The target is a lipoyl-binding domain-containing protein from unclassified Candidatus Omnitrophota.

Target sequence: MEVEVRVPDFEDVEKVTVSYWHFKEGDQVEEGKDLVEVATEKAVFNIPAPCSGILKTQVVKEGETIRPSEVIAVIQRQ

Starting nanobody, numbered sequentially along the chain: QVQLQESGGGLVQPGGSLRLSCAASGTIYGLLAMGWYRQAPGKERELVASILGRSSINYAESVEGRFTISRDNVKNTLYLQMNSLKPEDTAMYYCRDAFTSSWGQGTQVTVSS

This is the structural model for those sequences.
């Protein structure tokens, strides 16, 4: 089963920039582990993996921007 | 998708306490990106507390030290413990899953003598 990882939407922030991926495509990830660090105008935070599985797709590369609620990664659930 | 249902609101005197619950059902992402929001009549909805990942918790300045967000992944339930309640805390309180942008229907909290 594939699970879409979305950028969380807590505050009025229009865009986030990917600063660093902690894992590569093909890596095993665990639920709750920091997957990717992103930066906003106000803060830097890590997006956690919502489930355990294999990181199948990284949708946005380091240095690129993405909006809240958009898909940033896909995890293949075990 | 995720369905969220709040409960635990009510009428309470100033200085009192309430615990709000937000039960999650459907597709569940471990409640890893959750928030409590509130909206008083005539005001904009505001973030009250959020939890991101295993331990990143943030509170609005107006509630810090009085409110505590927590979750129980066995029961798939998010909580907001509200202590030392003030009339200014009167609002409709909403639970939100920030991964899916899903909202609950809200539960009313009224703090009045």
């Amino acid at each position: 089963m594939e699970v879409e990882v979305r950028v969380p939407d807590f505050e009025d922030v229009e865009k986030v920039t990917v600063s660093y991926w902690h894992f590569k495509e093909g890596d095993q990830v665990e639920e709750g582990k920091d997957l990717v660090e992103v930066a906003t105008e106000k803060a830097v935070f890590n997006i956690p993996a919502p489930c355990s599985g294999i990181l199948k797709t990284q949708v946005v590369k380091e240095g690129e921007t993405i909006r809240p609620s958009e898909v940033i990664a896909v995890i293949q659930r075990q | 998708q995720v369905q969220l249902q709040e409960s635990g609101g009510g009428l309470v005197q100033p200085g009192g306490s309430l615990r709000l619950s937000c039960a999650a059902s459907g597709t569940i992402y471990g409640l890893l990106a959750m928030g409590w929001y509130r909206q008083a009549p005539g005001k904009e909805r505001e973030l009250v507390a959020s939890i991101l990942g295993r331990s990143s918790i943030n509170y609005a300045e107006s509630v810090e030290g009085r409110f505590t967000i927590s979750r129980d992944n066995v029961k798939n339930t998010l909580y907001l413990q509200m202590n030392s309640l003030k009339p200014e805390d009167t609002a409709m309180y909403y639970c939100r899953d920030a991964f899916t942008s899903s909202w609950g229907q809200g539960t009313q909290v009224t703090v009045s003598s």

The structures and binding effects described here are a model's predictions, plausible perhaps, but never measured.

## Variant 1: Ser50→Trp

Ser50→Trp, in the nanobody's CDR2, is predicted to boost binding. Serine already lies against the target's Phe10, and tryptophan keeps that partner, presumably covering much more of the exposed ring. The gain comes even though the binder's Arg54 now sits near the target's Lys33, a like charge. This variant becomes the parent, the design on which further mutations are made.

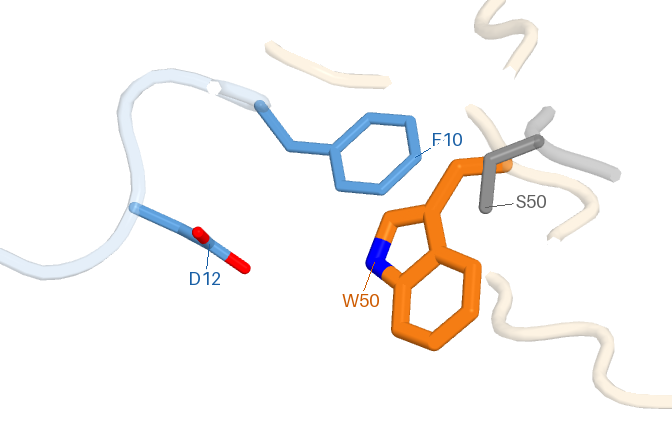
Ser50→Trp beside target Phe10 and Asp12, with the old side chain gray, the new one orange and target residues blue. Here and below, any dashes link polar atoms that lie close in one sampled model; the text follows the consensus of the predictions, so the two can differ.

## Variant 2: Leu52→Trp

Leu52→Trp, also in CDR2, is predicted to be severely damaging. Leucine nestles among the target's Phe10, Phe45 and Pro48, whereas with tryptophan the model cannot place the nanobody with any confidence. The likely reading is that this hydrophobic patch has room for a branched aliphatic group but not for an indole. Leu52 stays.

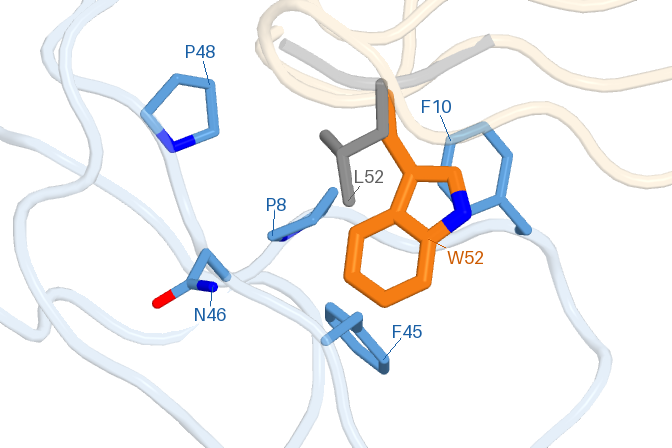
Leu52→Trp laid onto the parent's pose, with target Pro8, Phe10, Phe45, Asn46 and Pro48.

## Variant 3: Phe99→Ser

In CDR3, Phe99→Ser is predicted to diminish binding. The phenyl ring rests against the target's Arg6, Pro8, Ile47 and Pro48, while serine only grazes that area. CDR1 contacts shift too: Tyr29 leaves the target's Pro50 for Met1 and Arg77, and Leu32 trades the target's Gly32 for Pro48. These new contacts apparently cannot replace a large hydrophobic anchor, and the parent keeps Phe99.

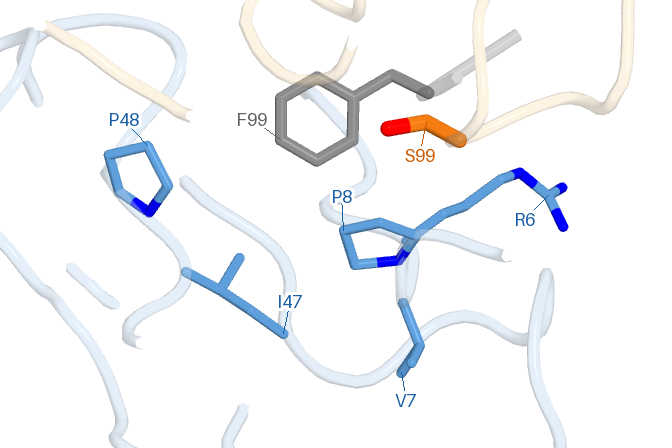
Phe99→Ser with target Arg6, Val7, Pro8, Ile47 and Pro48.

## Variant 4: Arg96→Tyr

The CDR3 mutation Arg96→Tyr is predicted to be advantageous. Arginine forms a salt bridge with the target's Asp9 and a hydrogen bond to its backbone, yet tyrosine, in this structure, merely brushes Asp9. The contacts do not explain the gain, although an exposed salt bridge is often worth little once the cost of shedding water is paid. Tyr96 is carried forward.

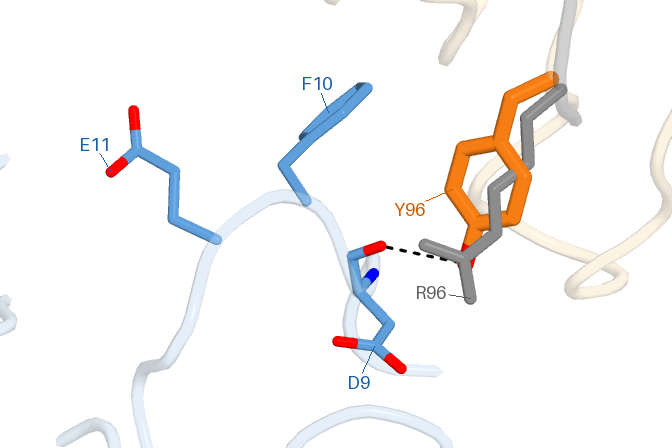
Arg96→Tyr with target Asp9, Phe10 and Glu11.

## Variant 5: Arg54→Val

Predicted binding improves with Arg54→Val in CDR2. Arginine donates a hydrogen bond to the backbone of the target's Glu31 and leans on Gly32; valine retains only a faint touch on Gly32. Since variant 1, however, the arginine has been close to the target's Lys33, and relieving that repulsion may be worth more than the lost bond. Val54 joins the parent.

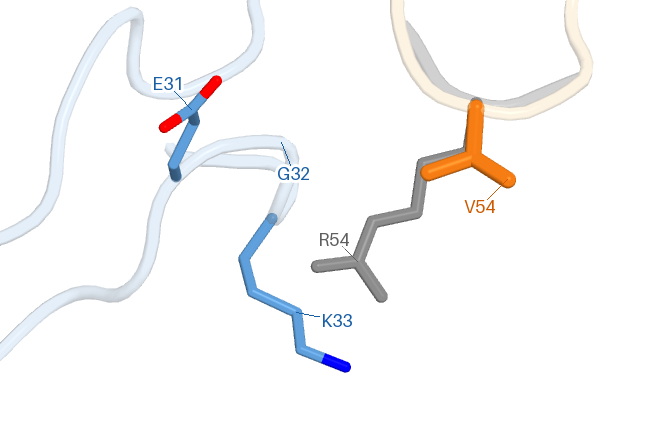
Arg54→Val with target Glu31, Gly32 and Lys33.

## Variant 6: Tyr29→Gly and Ser56→Gln

Together, Tyr29→Gly in CDR1 and Ser56→Gln in CDR2 are predicted to boost binding. Glycine gives up most of the tyrosine's contact with the target's Val3 and Pro50, but the binder's Ile28 now settles against Pro50. Serine had no stable partner, whereas the longer glutamine lies along the target's Asn46 and hydrogen-bonds to its backbone. Either change could be responsible, and both are kept.

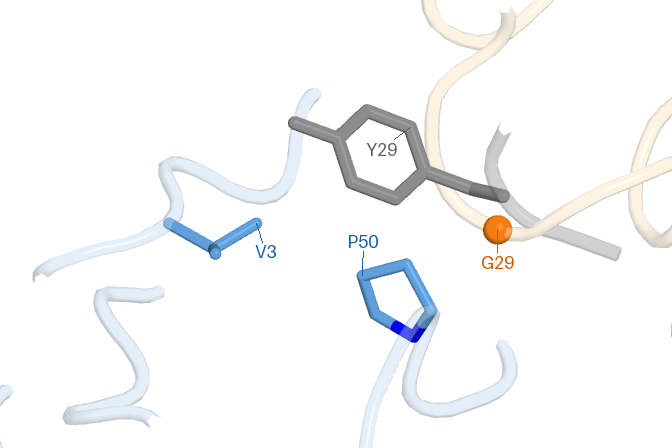
Tyr29→Gly with target Val3 and Pro50.

## Variant 7: Ile28→Met and Ala98→Leu

Ile28→Met in CDR1, combined with Ala98→Leu in CDR3, is predicted to diminish binding sharply. Methionine still meets the target's Pro50, and leucine still meets Pro8 and Phe10, with a main-chain hydrogen bond to Asp9. Nearby, the binder's Tyr96 gains a hydrogen bond to Asp9 but loses contact with Phe10, and framework Leu47 comes away from the target's Glu11. Extra bulk at position 98 may displace this loop of the target, though the methionine cannot be cleared of blame. Neither mutation is retained.

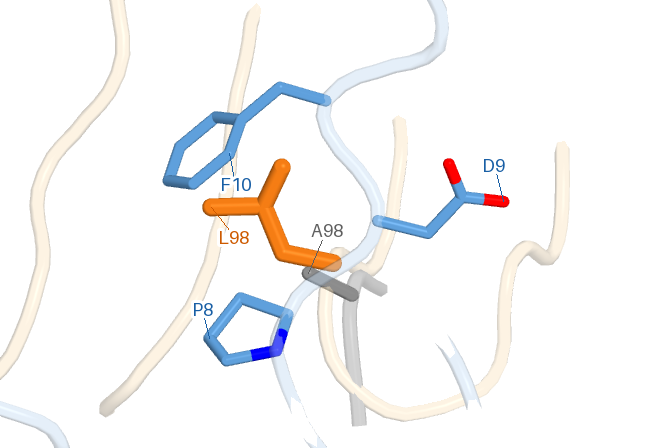
Ala98→Leu with target Pro8, Asp9 and Phe10.

## Variant 8: Phe99→Ser

On the present parent, Phe99→Ser is predicted to be very damaging. The ring now sits against the target's Ile47, Pro48 and Pro50, and serine makes no lasting contact at all. The binder's Ile28 also loses Pro50, suggesting that the phenylalanine helps hold CDR1 against the target. With a loss on both backgrounds, Phe99 remains.

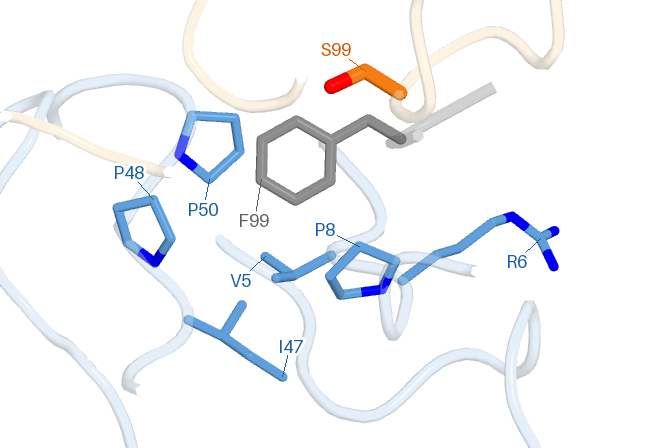
Phe99→Ser with target Val5, Arg6, Pro8, Ile47, Pro48 and Pro50.

## Variant 9: Gly35→Pro

A large drop in predicted binding follows Gly35→Pro, at the end of CDR1. Both residues just skim the target's Phe10, so the harm is probably indirect: proline removes a backbone NH and fits poorly in a β-strand. Framework Tyr37 loses its hydrogen bond to the Phe10 backbone, and Leu52 parts from the target's Pro48. New hydrogen bonds from Tyr96 and Ala98 to the target's Asp9 do not compensate, and the glycine is kept.

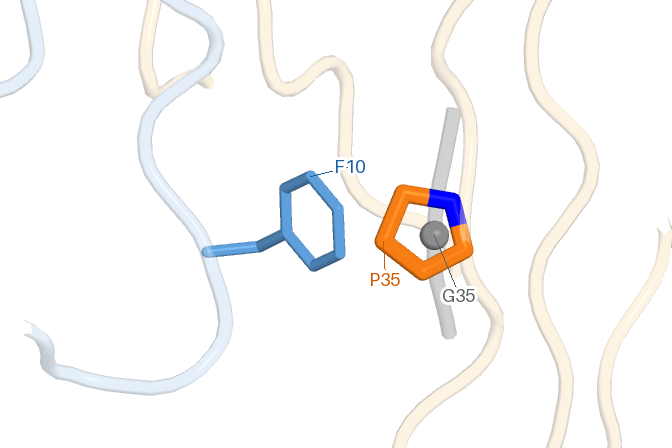
Gly35→Pro next to target Phe10.

## Variant 10: Gln56→Pro and Tyr96→Arg

Pairing Gln56→Pro with the reversion Tyr96→Arg is predicted to diminish binding greatly. Proline abandons the target's Asn46. In this parent, Tyr96 hydrogen-bonds to the backbone of the target's Asp9 and lies against Phe10; arginine exchanges both for the Asp9 salt bridge, while the binder's Leu47 picks up Phe10. The result agrees with the preference for tyrosine in variant 4, but the proline's share cannot be separated out. The parent stands.

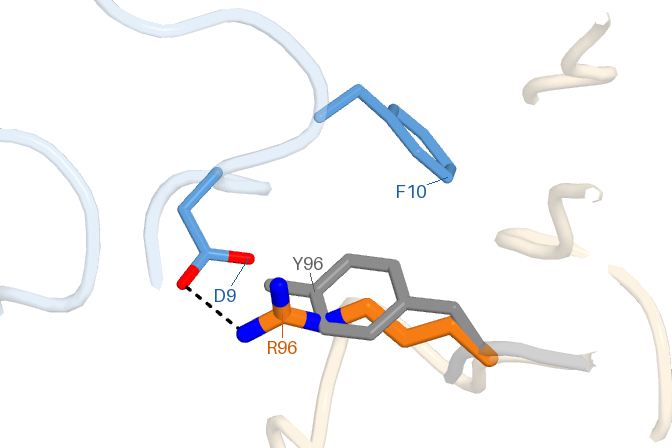
Tyr96→Arg with target Asp9 and Phe10.

## Variant 11: Gly53→Pro

Gly53→Pro in CDR2 is predicted to be highly damaging. Glycine makes only glancing contact with the target's Pro48, and the proline variant has no reliable docked position. Glycine can adopt backbone angles closed to proline, so the mutation may distort the turn that presents the neighbouring Leu52. It is discarded.

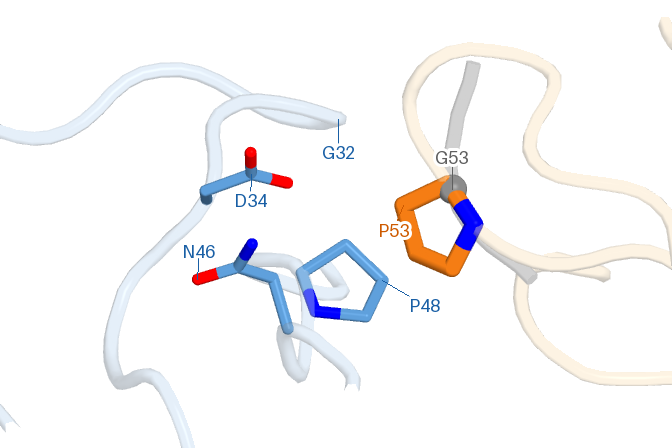
Gly53→Pro laid onto the parent's pose, with target Gly32, Asp34, Asn46 and Pro48.

## Variant 12: Leu32→Ala

Trimming CDR1 with Leu32→Ala is predicted to diminish binding. Leucine covers the target's Gly32, whereas alanine falls short of it and only brushes Pro48. The binder's Trp50 gains a hydrogen bond to the target's Glu11, without offsetting the loss. A surface glycine leaves backbone exposed, and reaching it seems to take a sizeable side chain, so Leu32 is retained.

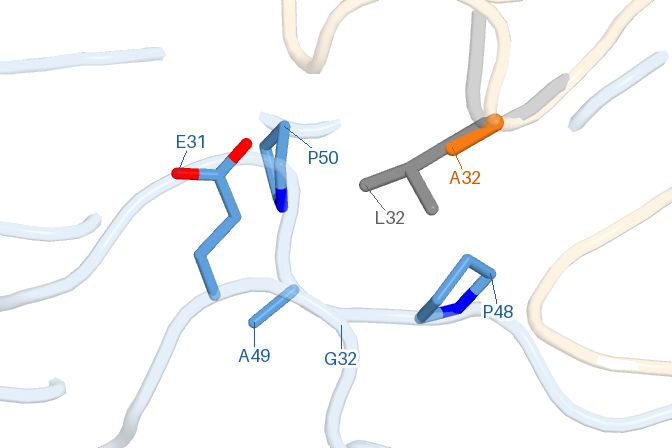
Leu32→Ala with target Glu31, Gly32, Pro48, Ala49 and Pro50.

## Variant 13: Asn58→Lys

Asn58→Lys in CDR2 is predicted to be tolerated, with essentially no change in binding. Asparagine hardly reaches the target's Glu11; lysine runs alongside it and forms a salt bridge, and the binder's Trp50 hydrogen-bonds to the same glutamate. Desolvating the charges and ordering a flexible lysine may cancel the benefit. The parent keeps Asn58.

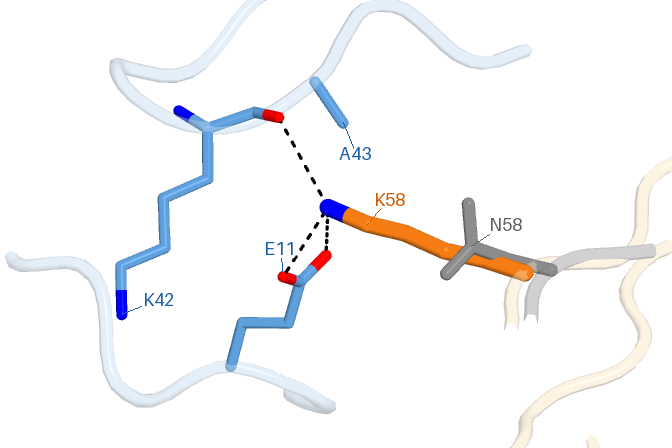
Asn58→Lys with target Glu11, Lys42 and Ala43.

## Variant 14: Gly29→Ala and Tyr96→Asp

Gly29→Ala with Tyr96→Asp is predicted to be severely damaging. In the parent, Gly29 lightly touches the target's Pro50 and Tyr96 engages Asp9 and Phe10, but the double mutant yields no trustworthy complex. Aspartate would remove the aromatic ring and bring a negative charge toward the target's acidic Asp9 and Glu11. That makes it the likelier culprit, although alanine may also restrict CDR1. Both are dropped.

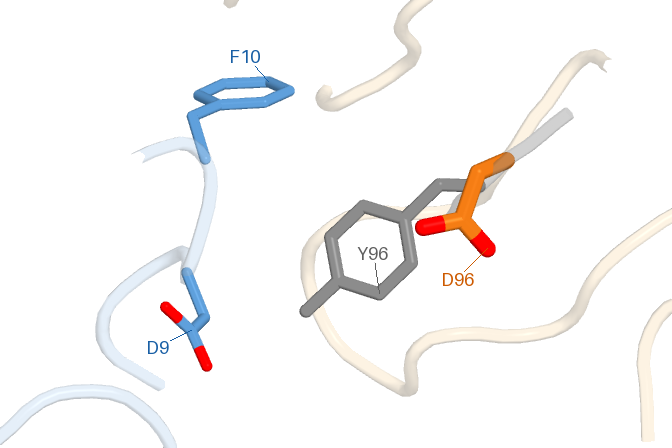
Tyr96→Asp with target Asp9 and Phe10.

## Variant 15: Leu32→Phe

Leu32→Phe leaves predicted binding about where it was. Phenylalanine keeps the contact with the target's Gly32 and extends it to Glu31 and Pro48. Elsewhere, the binder's Ile28 reaches the target's Val3, Gly30 makes a main-chain hydrogen bond with Pro50, and Leu47 meets Phe10. Why these additions bring no gain is unclear. Taken with variant 12, the result suggests that leucine is already large enough, and it stays.

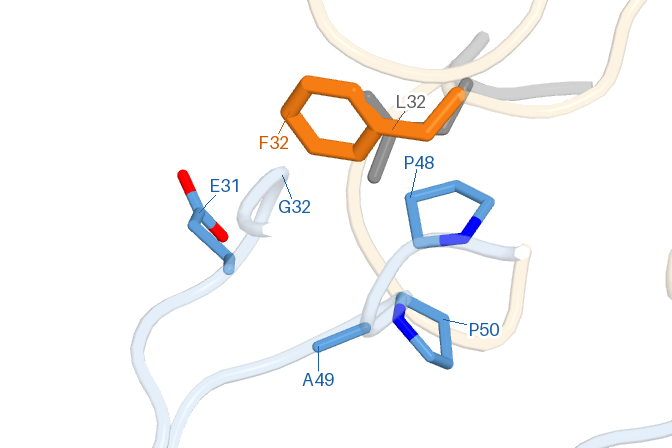
Leu32→Phe with target Glu31, Gly32, Pro48, Ala49 and Pro50.

## Variant 16: Ala98→Pro and Ser101→Lys

The CDR3 pair Ala98→Pro and Ser101→Lys is predicted to diminish binding heavily. Proline preserves the alanine's contacts with the target's Pro8 and Phe10, and lysine makes firmer contact with Ser69 than serine did. However, the binder's Tyr96 loses the target's Phe10, and Phe99 loses Pro50. Proline may reshape the loop between these aromatics, but the lysine could contribute too. Neither is adopted.

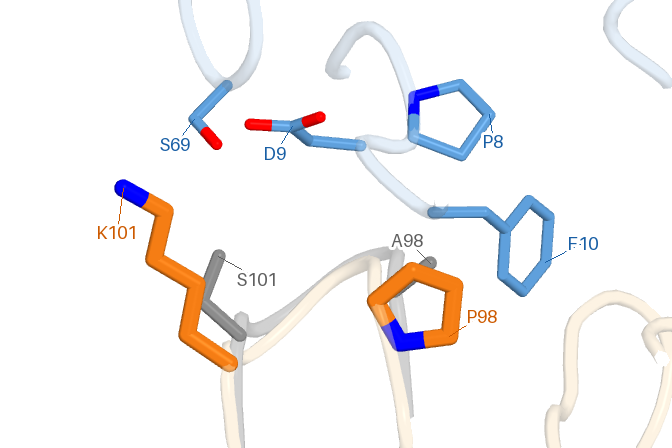
Ala98→Pro and Ser101→Lys with target Pro8, Asp9, Phe10 and Ser69.

## Variant 17: Ala33→Leu

In CDR1, Ala33→Leu is predicted to be strongly damaging. Alanine just touches the target's Phe10, while leucine presses against Pro8 and Pro48. The binder's Tyr37 and Gln56 lose their hydrogen bonds to the backbones of Phe10 and Asn46, and Leu52 loses Pro48. The larger side chain probably wedges the surfaces apart, and Ala33 is kept.

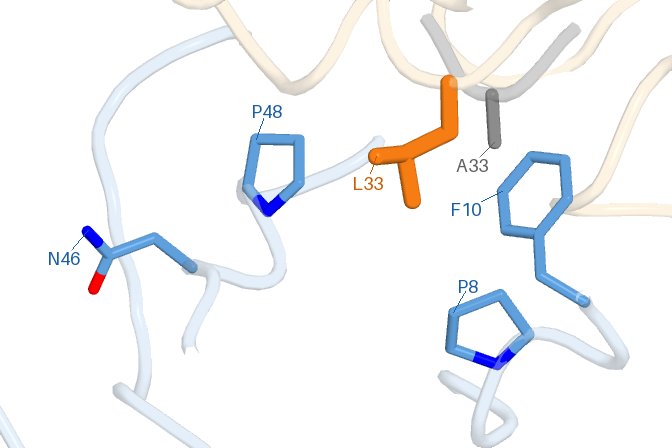
Ala33→Leu with target Pro8, Phe10, Asn46 and Pro48.

## The final design

The best design is variant 6, carrying Tyr29→Gly, Ser50→Trp, Arg54→Val, Ser56→Gln and Arg96→Tyr. It is predicted to bind far better than the starting nanobody, and its interface is modelled with confidence.

Final sequence: QVQLQESGGGLVQPGGSLRLSCAASGTIGGLLAMGWYRQAPGKERELVAWILGVSQINYAESVEGRFTISRDNVKNTLYLQMNSLKPEDTAMYYCYDAFTSSWGQGTQVTVSS

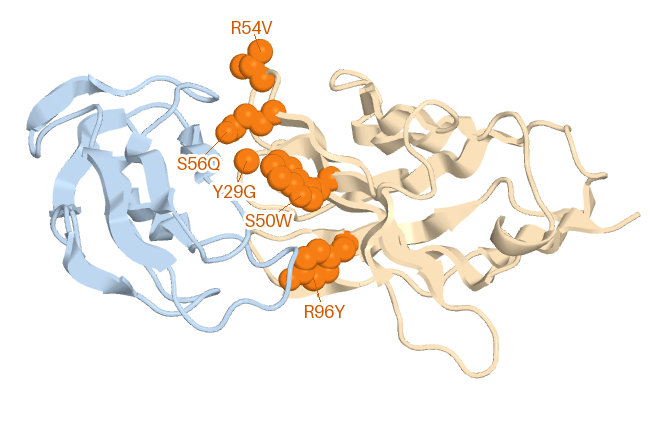
The final complex, with the target pale blue, the binder pale orange and side chains that differ from the start as orange spheres.

## What this target wants

The predictions favor a binder that surrounds the target's Phe10 with aromatics, here Tyr37, Trp50 and Tyr96, with Ala98 alongside. They also favor hydrophobic cover for the target's Phe45 to Pro50 stretch: leucine rather than tryptophan at binder position 52, a large ring at 99, and Ile28 against Pro50. Binder position 32 suits leucine or phenylalanine over the target's Gly32.

The polar contacts of the best model come from neutral side chains bonding to target backbone: Tyr37 to Phe10, Tyr96 to Asp9 and Gln56 to Asn46. Salt bridges to Asp9 or Glu11 bring no predicted advantage, and valine is preferred to arginine at binder position 54, near the target's Lys33.

The predictions argue against bulk at binder position 33 and proline at 35 or 53. Less certainly, since these mutations came in pairs, they disfavor proline at 56, aspartate at 96, and leucine or proline at 98.